A nanobody against a Persicobacter Fic family protein

Our starting design is a nanobody of 114 residues that sits on a largely helical face of a Fic family protein from Persicobacter, or possibly a single domain of it. Nothing here is measured in a lab: the structures are predicted, and every effect is judged from those predictions.

The target: MRKFTYLSKASLLEIQATSINRFGGLHGIKSPEHEGLIDSVLSHIQNDDYYPDLVSKSTFLYWSLIKNHCFQDGNKRVALASVISFWFGNGVDPDRISDFVRDQGANLTENIAGGKVEREELYQIIAKVLDEPSAMQ

The starting nanobody: DVQLQESGGGLVQAGGSLRLSCAASGSTFKPYMMGWWRQAPGKEREFVARITPGGLAELADSVKGRFTISIDSAENTLALQMNRLKPEDTAVYYCFAFFDDIYWGQGTQVTVSS

A model of the two together, with the target as the first chain:
């Protein structure tokens, strides 16, 4: 069974701080309720019964960070940087990560936030980036 | 443009130690993360370690307990202390940094003789 390296909440807060230091805005998580949503997302992706592979874990992480809007500012940038950090820690081909960042990155994040990309479509996009079989195999 | 320069590679006997360094230049901002990948001859690139500017480190299972990663976030410089080296650690070690894009160094050779 493949073993995965997971992000911590502390890592997400540092990613948020880095984004704020570069682009401006307010540091931190909106509320204790939003902190609970972050804790839930980070716990859920560790459940291999529901999220058995890197594609499913990445999809849920990225989707949830965009949709839950848990930080004061920088939510889209945090979501993107977090999923990229997750991929680096789990041995994703660095050329594929670089291509994703250049070719899709911020545009995909905007389209998810705006409702133009649905969760099932995101799953297929991530499967292609990670070069892993879809759930249909 | 951000530029990365590795140093500290070389030849070492099994059981020995090396310390790799990576300096980032060309940005006034801290990266989201820095880290190390490696590629052994004829093999795919392999994650080794990553660290955030605040010092939160994550290492591959194959090197946990032997390698330590550290960062001087004020200088955007990265170090990898490699202890109890094994022949299977032989590889080119690449520094990476993630700012708004992903930047790679040219690599430094580490050779561990048995």
């Amino acid at each position: 069974m493949r073993k995965f390296t997971y992000l911590s909440k502390a890592s997400l807060l540092e990613i948020q701080a880095t984004s704020i230091n570069r682009f401006g805005g307010l540091h931190g998580i909106k509320s204790p309720e939003h902190e609970g949503l972050i804790d839930s997302v980070l716990s859920h992706i560790q459940n291999d019964d529901y999220y058995p592979d890197l594609v499913s874990k990445s999809t849920f992480l990225y989707w949830s960070l965009i949709k839950n809007h848990c930080f004061q500012d920088g939510n889209k940038r945090v979501a993107l940087a977090s999923v990229i950090s997750f991929w680096f820690g789990n041995g994703v081909d660095p050329d594929r990560i670089s291509d994703f960042v250049r070719d899709q990155g911020a545009n995909l994040t905007e389209n998810i936030a705006g409702g133009k990309v649905e969760r099932e479509e995101l799953y297929q996009i991530i499967a292609k980036v990670l070069d892993e079989p879809s759930a249909m195999q | 443009d951000v530029q990365l320069q590795e140093s500290g590679g070389g030849l070492v006997q099994a059981g020995g130690s090396l310390r790799l360094s990576c300096a980032a230049s060309g940005s006034t901002f801290k990266p989201y993360m820095m880290g190390w990948w490696r590629q052994a001859p004829g093999k795919e690139r392999e994650f080794v370690a990553r660290i955030t500017p605040g010092g939160l480190a994550e290492l591959a299972d194959s090197v946990k307990g032997r390698f330590t990663i550290s960062i001087d976030s004020a200088e955007n410089t990265l170090a990898l202390q490699m202890n109890r080296l094994k022949p299977e650690d032989t590889a080119v070690y690449y520094c990476f940094a993630f700012f708004d894009d992903i930047y790679w160094g040219q690599g430094t050779q580490v050779t561990v003789s048995s």

Residues are numbered sequentially along each chain, without an antibody numbering scheme.

In CDR1, the binder's Y32 lies against target I15, T18, S19 and A81, while its M33 covers target S85 and F88. CDR2 gathers around the target's E14, which takes hydrogen bonds from binder T52 and G54. In CDR3, the binder's F96, F98 and I102 cover a mostly hydrophobic patch that includes target A81, I84, F88 and I97, and its D100 pairs with target R22. The framework joins in, with binder R45 forming salt bridges to target D93 and D95.

Each mutant is built on the best design so far, which I call the working design, and compared with it.

Mutant 1. Introducing Y to F at position 32 and L to M at position 56 is predicted to lower binding. In CDR1, the ring loses its hydroxyl and its contact with target I15. In CDR2, methionine keeps target A10 and E14 but lets go of S11. The binder's D100 also loses its salt bridge to target R22. The thinner interface may explain the drop, though we cannot assign it to either substitution, and we keep neither.

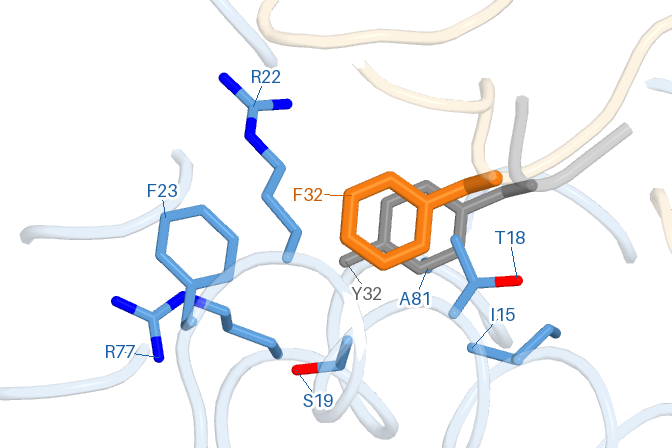
Y to F at position 32 near target I15, T18, S19 and A81, with the old side chain gray, the new one orange and target residues blue. Only one of the repeated predictions is pictured each time, with dashes for its possible hydrogen bonds; some don't hold up in repeat predictions, and the text doesn't count them.

Mutant 2. Swapping in T to F at position 52 and L to T at position 56 gives a stronger predicted binder. These CDR2 positions effectively trade jobs. Position 52 gives up its hydrogen bond to target E14 and spreads a ring over S11, E14, I15 and S85. Position 56 gives up packing on target A10, S11 and E14 and takes over the hydrogen bonding to E14. Plausibly the pair adds buried surface while still satisfying the carboxylate. Both substitutions enter the working design.

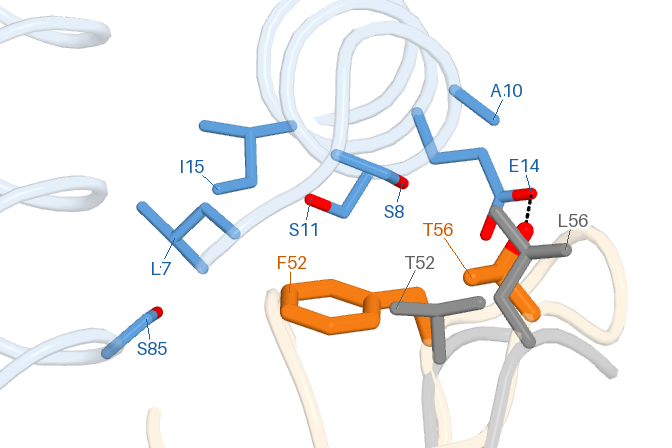
T to F at position 52 and L to T at position 56, with target S11, E14, I15 and S85.

Mutant 3. The variant with Y to I at position 32 is expected to engage the target about as strongly as the working design. Isoleucine holds on to target I15 and A81 but no longer reaches T18 or S19, while binder F29 regains a contact with target R22. So an aromatic ring seems dispensable here, perhaps because a branched aliphatic group still covers the nonpolar part of the site. With nothing gained, Y32 stays.

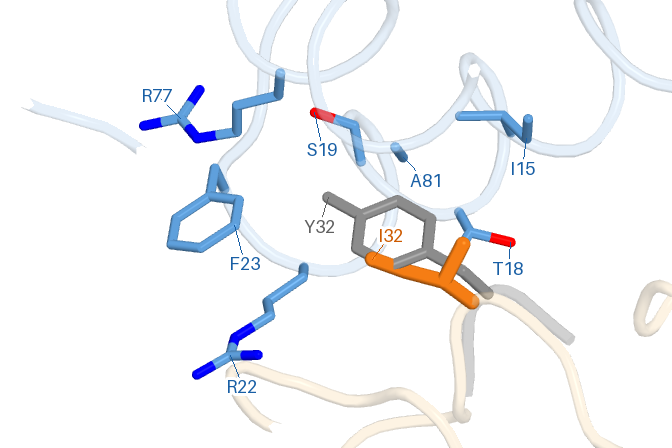
Y to I at position 32, with target I15, T18, S19 and A81.

Mutant 4. Introducing F to A at position 99 is predicted to raise binding. This CDR3 residue only grazes target R22, before and after. The new contacts appear over in CDR1, where binder K30 now packs against target N21 and makes hydrogen bonds involving the backbone at N21 and R22. My inference is that removing a bulky, little-used ring lets the neighboring loop settle against the target. We carry A99 forward.

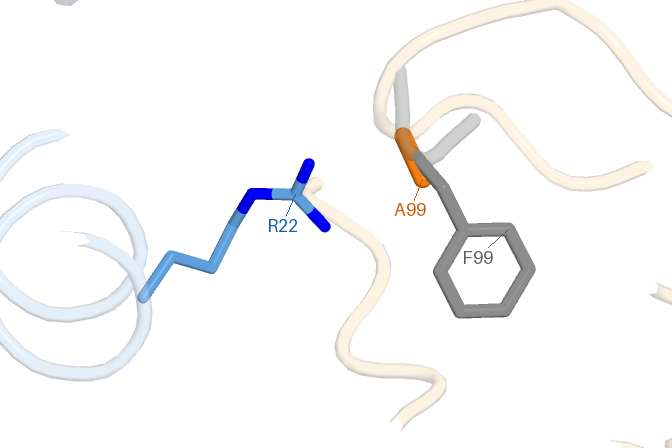
F to A at position 99, beside target R22.

Mutant 5. Swapping in G to W at position 54 leaves a weaker predicted binder. Locally, the CDR2 backbone keeps its hydrogen bond to target E14, and the indole adds packing on E14 and A17. But in CDR1, binder K30 loses its packing on target N21 and its backbone bond to R22, and binder Y32 also leaves R22. Accommodating so large a ring may shift the binder at CDR1's expense. The glycine stays.

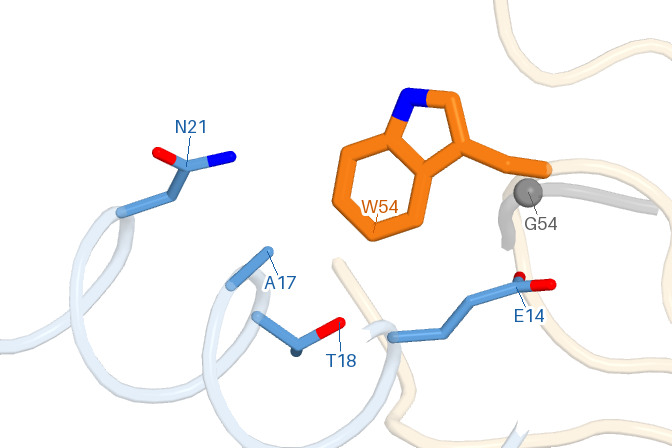
G to W at position 54, with target E14, A17, T18 and N21.

Mutant 6. The variant with T to Q at position 56 and E to S at position 58 binds about as well as the working design in the model. Glutamine replaces the hydrogen bond to target E14 with packing on A10 and E14, and serine is too short to keep much hold on target T5. Elsewhere, binder F52 picks up target L7, while binder R50 loses its bond to the backbone of target S85. Gains and losses appear to cancel, and we take neither substitution.

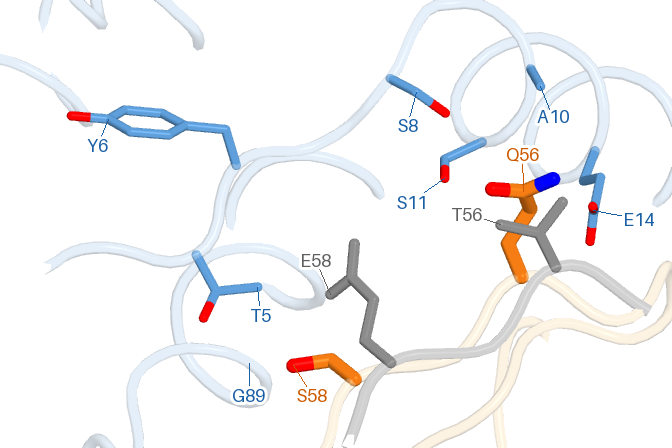
T to Q at position 56 and E to S at position 58, with target T5, A10, E14 and G89.

Mutant 7. Introducing P to K at position 31 is predicted to lower binding. Neither residue does more than brush target T18. Next door, however, binder K30 loses its hydrogen bonds with target N21 and R22, and new CDR2 contacts with target E14 evidently fail to compensate. Proline restricts the backbone, so it may help by holding CDR1 in shape. We keep it.

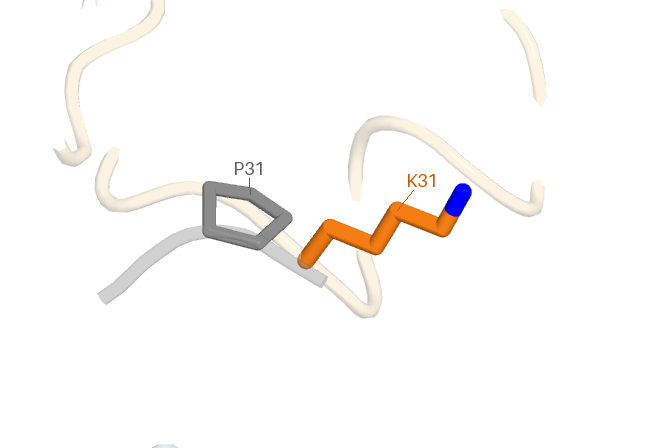
P to K at position 31, with no target residue close enough to be drawn.

Mutant 8. Swapping in F to Y at position 98 and I to V at position 102 makes a far stronger predicted binder. Both changes are chemically small, and both lie in CDR3. Tyrosine keeps target A81 and I84 and adds V101. Valine releases target F88, keeps I97 and S98, and also reaches V101. Meanwhile, binder R50 packs on target F88 and gains a hydrogen bond to the backbone of Y6. This looks like a better seating of the whole interface, which we can credit only to the pair. Both join the working design.

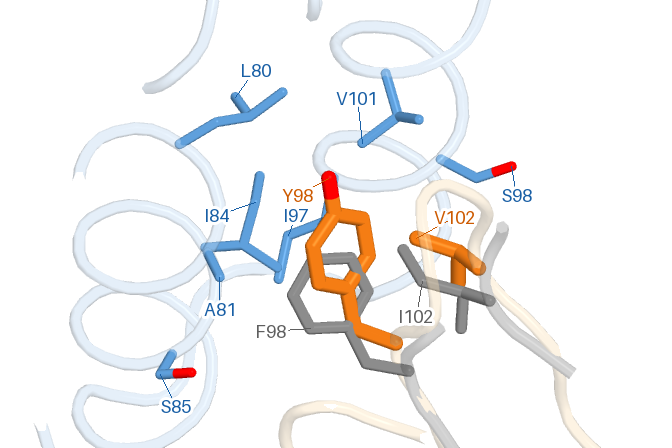
F to Y at position 98 and I to V at position 102, with target A81, I84, I97, S98 and V101.

Mutant 9. The variant with Y to F at position 98 is expected to engage the target less strongly than the working design. This reversal isolates the hydroxyl, and shows that it contributes when V102 is present. The contacts do not tell us why: phenylalanine still packs on target A81, I84 and V101, even adding L80, and the tyrosine has no evident hydrogen bond to the target. Binder P53 does slip off target E14. We retain Y98.

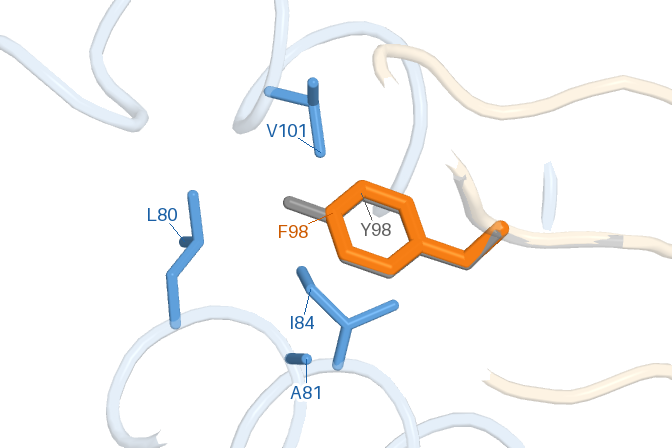
Y to F at position 98, with target L80, A81, I84 and V101.

Mutant 10. Introducing R to V at position 50 and D to W at position 100 is predicted to lower binding sharply. In CDR2, arginine bonds to the backbone of target Y6 and S85 and lies across F88 and G89, whereas valine makes no lasting contact. In CDR3, tryptophan turns a marginal position into one that packs on target R22, F23 and R77. I suspect the loss of arginine's reach and hydrogen bond donors, but the tryptophan could also be costly. Both are dropped.

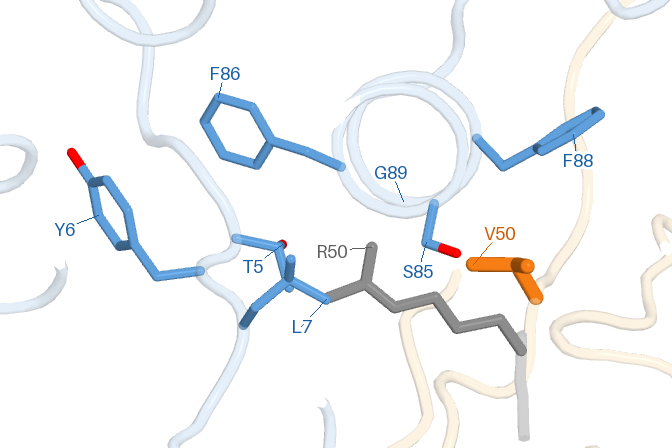
R to V at position 50, with target Y6, S85, F88 and G89.

Mutant 11. Swapping in G to K at position 35 and Y to I at position 98 leaves a far weaker predicted binder. The model cannot place this complex reliably, so there are no new contacts to read. In the working design, G35 sits at the end of CDR1, just within reach of target F88, and a long, charged side chain may not fit there. Isoleucine also removes the tyrosine from target A81, I84 and V101. Either could be responsible, and neither is kept.

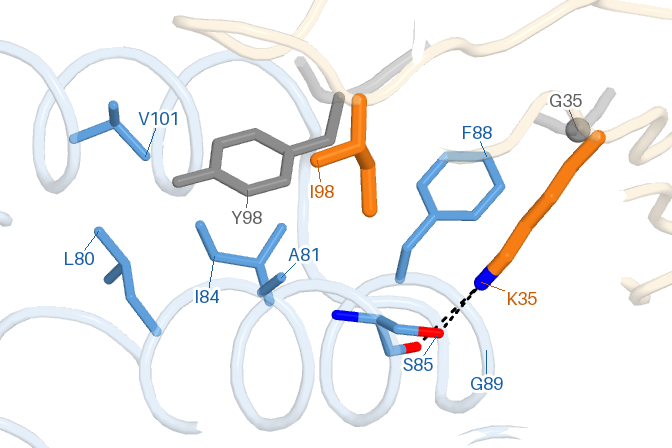
G to K at position 35 and Y to I at position 98, with target A81, I84, F88 and V101.

Mutant 12. The variant with Y to H at position 32 and V to A at position 102 is predicted to engage the target about as strongly as the working design. Histidine preserves the packing on target I15, T18, S19 and A81 and adds a hydrogen bond to the backbone of I15. Alanine keeps only target S98, giving up I97 and V101. One change may offset the other, or both may be tolerated. The working design stands.

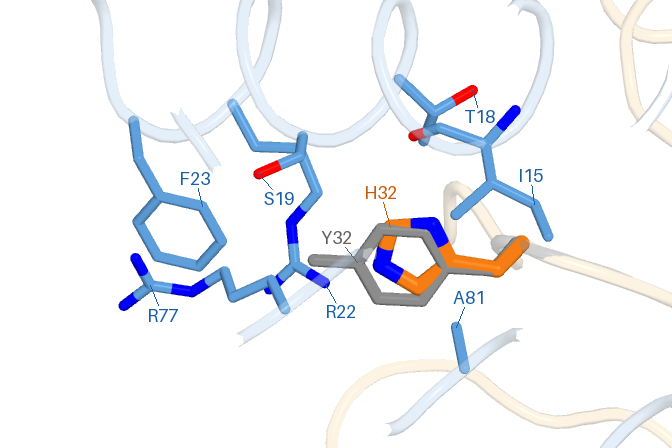
Y to H at position 32, with target I15, T18, S19 and A81.

Mutant 13. Introducing P to W at position 53 should leave predicted binding intact. Proline packs on target E14, while the much larger tryptophan only skims E14 and T18, and binder K30 loses its packing on target R22. The indole probably points mostly into solvent, where its size buys nothing. We stay with proline.

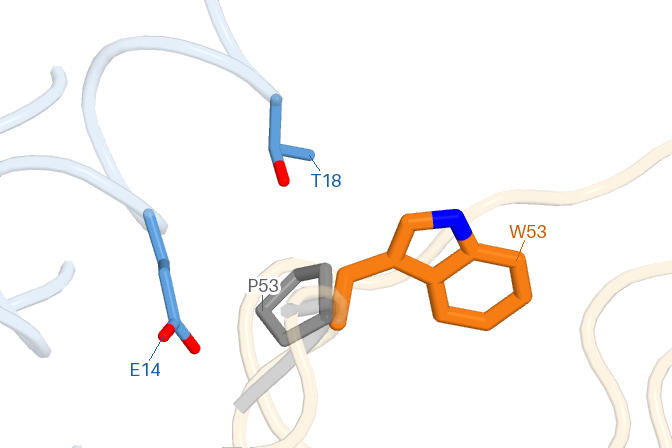
P to W at position 53, with target E14 and T18.

Mutant 14. Swapping in F to L at position 52 and V to L at position 102 gives a much weaker predicted binder. L52 still touches target S11, E14 and I15 but falls short of L7 and S85. L102 trades target V101 for F88, resembling the original isoleucine, and binder R50 loses its bond to the backbone of target Y6. A less complete fit at 52 and extra bulk at 102 are both plausible causes. We keep F52 and V102.

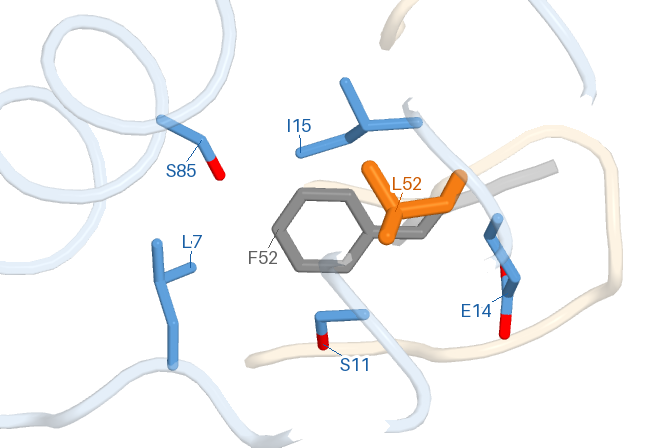
F to L at position 52, with target L7, S11, E14, I15 and S85.

Mutant 15. The variant with G to R at position 55 and T to D at position 56 engages the target far less strongly in the model. Arginine, like the glycine, hardly meets target E14. Aspartate abandons threonine's hydrogen bonds to E14 and bonds to target S11 instead, and binder W37 and F47 come away from target F88. Repulsion between neighboring carboxylates is a reasonable guess, although losing a flexible glycine could also strain CDR2. Neither substitution goes forward.

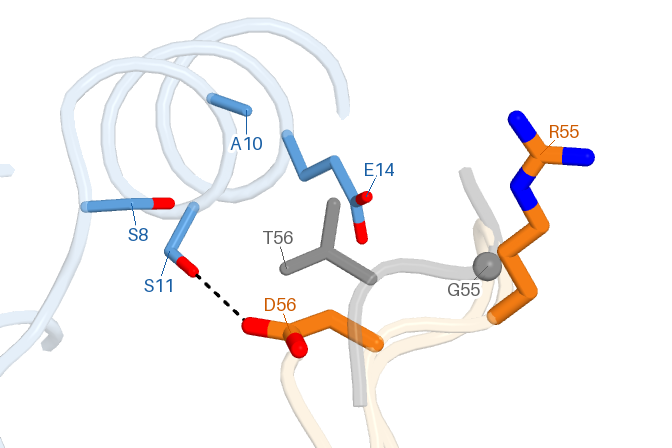
G to R at position 55 and T to D at position 56, with target A10, S11 and E14.

Mutant 16. Introducing T to L at position 56 and E to Y at position 58 is predicted to lower binding. Leucine returns to packing on target A10, S11 and E14, without the hydrogen bonds. Tyrosine bonds to target T5 and packs on T5 and G89, but binder R50 again loses the backbone of target Y6. Since the mutant with Q56 held level without threonine's bond to E14, that loss alone may not explain the drop. We keep T56 and E58.

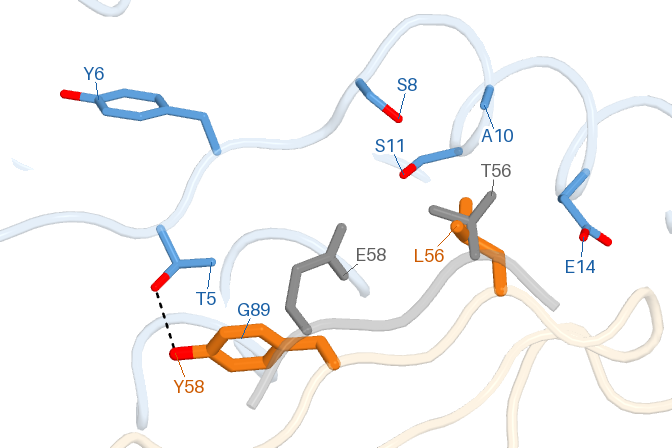
T to L at position 56 and E to Y at position 58, with target T5, A10, S11, E14 and G89.

Mutant 17. Swapping in G to M at position 54 and Y to S at position 98 leaves about an equally good binder, by prediction. Methionine keeps the backbone bond to target E14 and adds packing there, perhaps fitting more easily than tryptophan because it is flexible. Serine loses nearly all of tyrosine's packing, only brushing target I84, and binder R45 loses its salt bridge to target D95. The contacts do not explain the level result. Methionine may compensate, or a hydroxyl at 98 may matter more than a ring. We adopt neither.

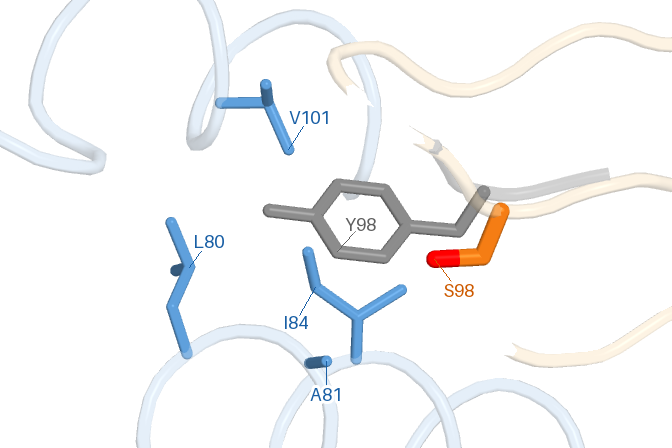
Y to S at position 98, with target L80, A81, I84 and V101.

The best design overall is therefore mutant 8. It carries T to F at position 52, L to T at position 56, F to Y at position 98, F to A at position 99 and I to V at position 102. Its interface is modelled with confidence, and it is predicted to bind far better than the starting design.

The final sequence: DVQLQESGGGLVQAGGSLRLSCAASGSTFKPYMMGWWRQAPGKEREFVARIFPGGTAELADSVKGRFTISIDSAENTLALQMNRLKPEDTAVYYCFAYADDVYWGQGTQVTVSS

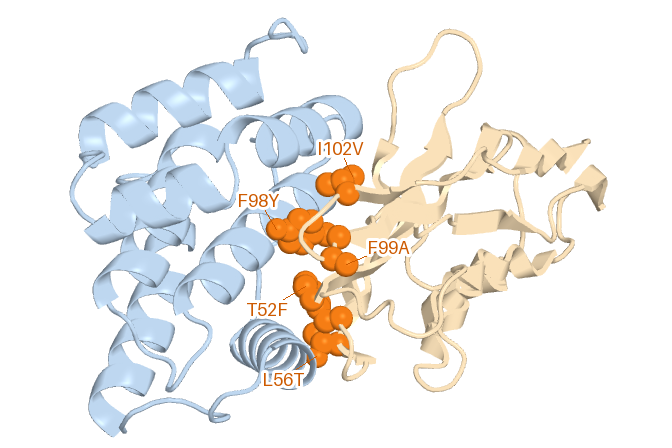
The whole final complex, with the target pale blue, the binder pale orange and the side chains that differ from the start as orange spheres.

So what does this target want? The predictions favor broad hydrophobic cover of its F88, P94 and I97, supplied by binder M33, W37, F47, F96 and W104, with binder R45 meeting the acidic D93 and D95 of the target. In CDR2, they favor arginine at 50 to reach the target backbone, phenylalanine at 52 to span target L7, I15 and S85, and a neutral polar residue at 56, beside target E14. Those preferences come from paired substitutions, so they are less certain.

In CDR3, the predictions favor tyrosine over phenylalanine at 98, alanine over phenylalanine at 99, and a small side chain such as valine at 102. Binder positions 32 and 53 look more forgiving.

They disfavor tryptophan at binder position 54 and lysine in place of proline at 31. With less certainty, they also argue against aspartate at 56 and lysine at 35. Above all, they favor judging each substitution across the whole interface, because a side chain that gains contacts of its own can cost the binder others elsewhere.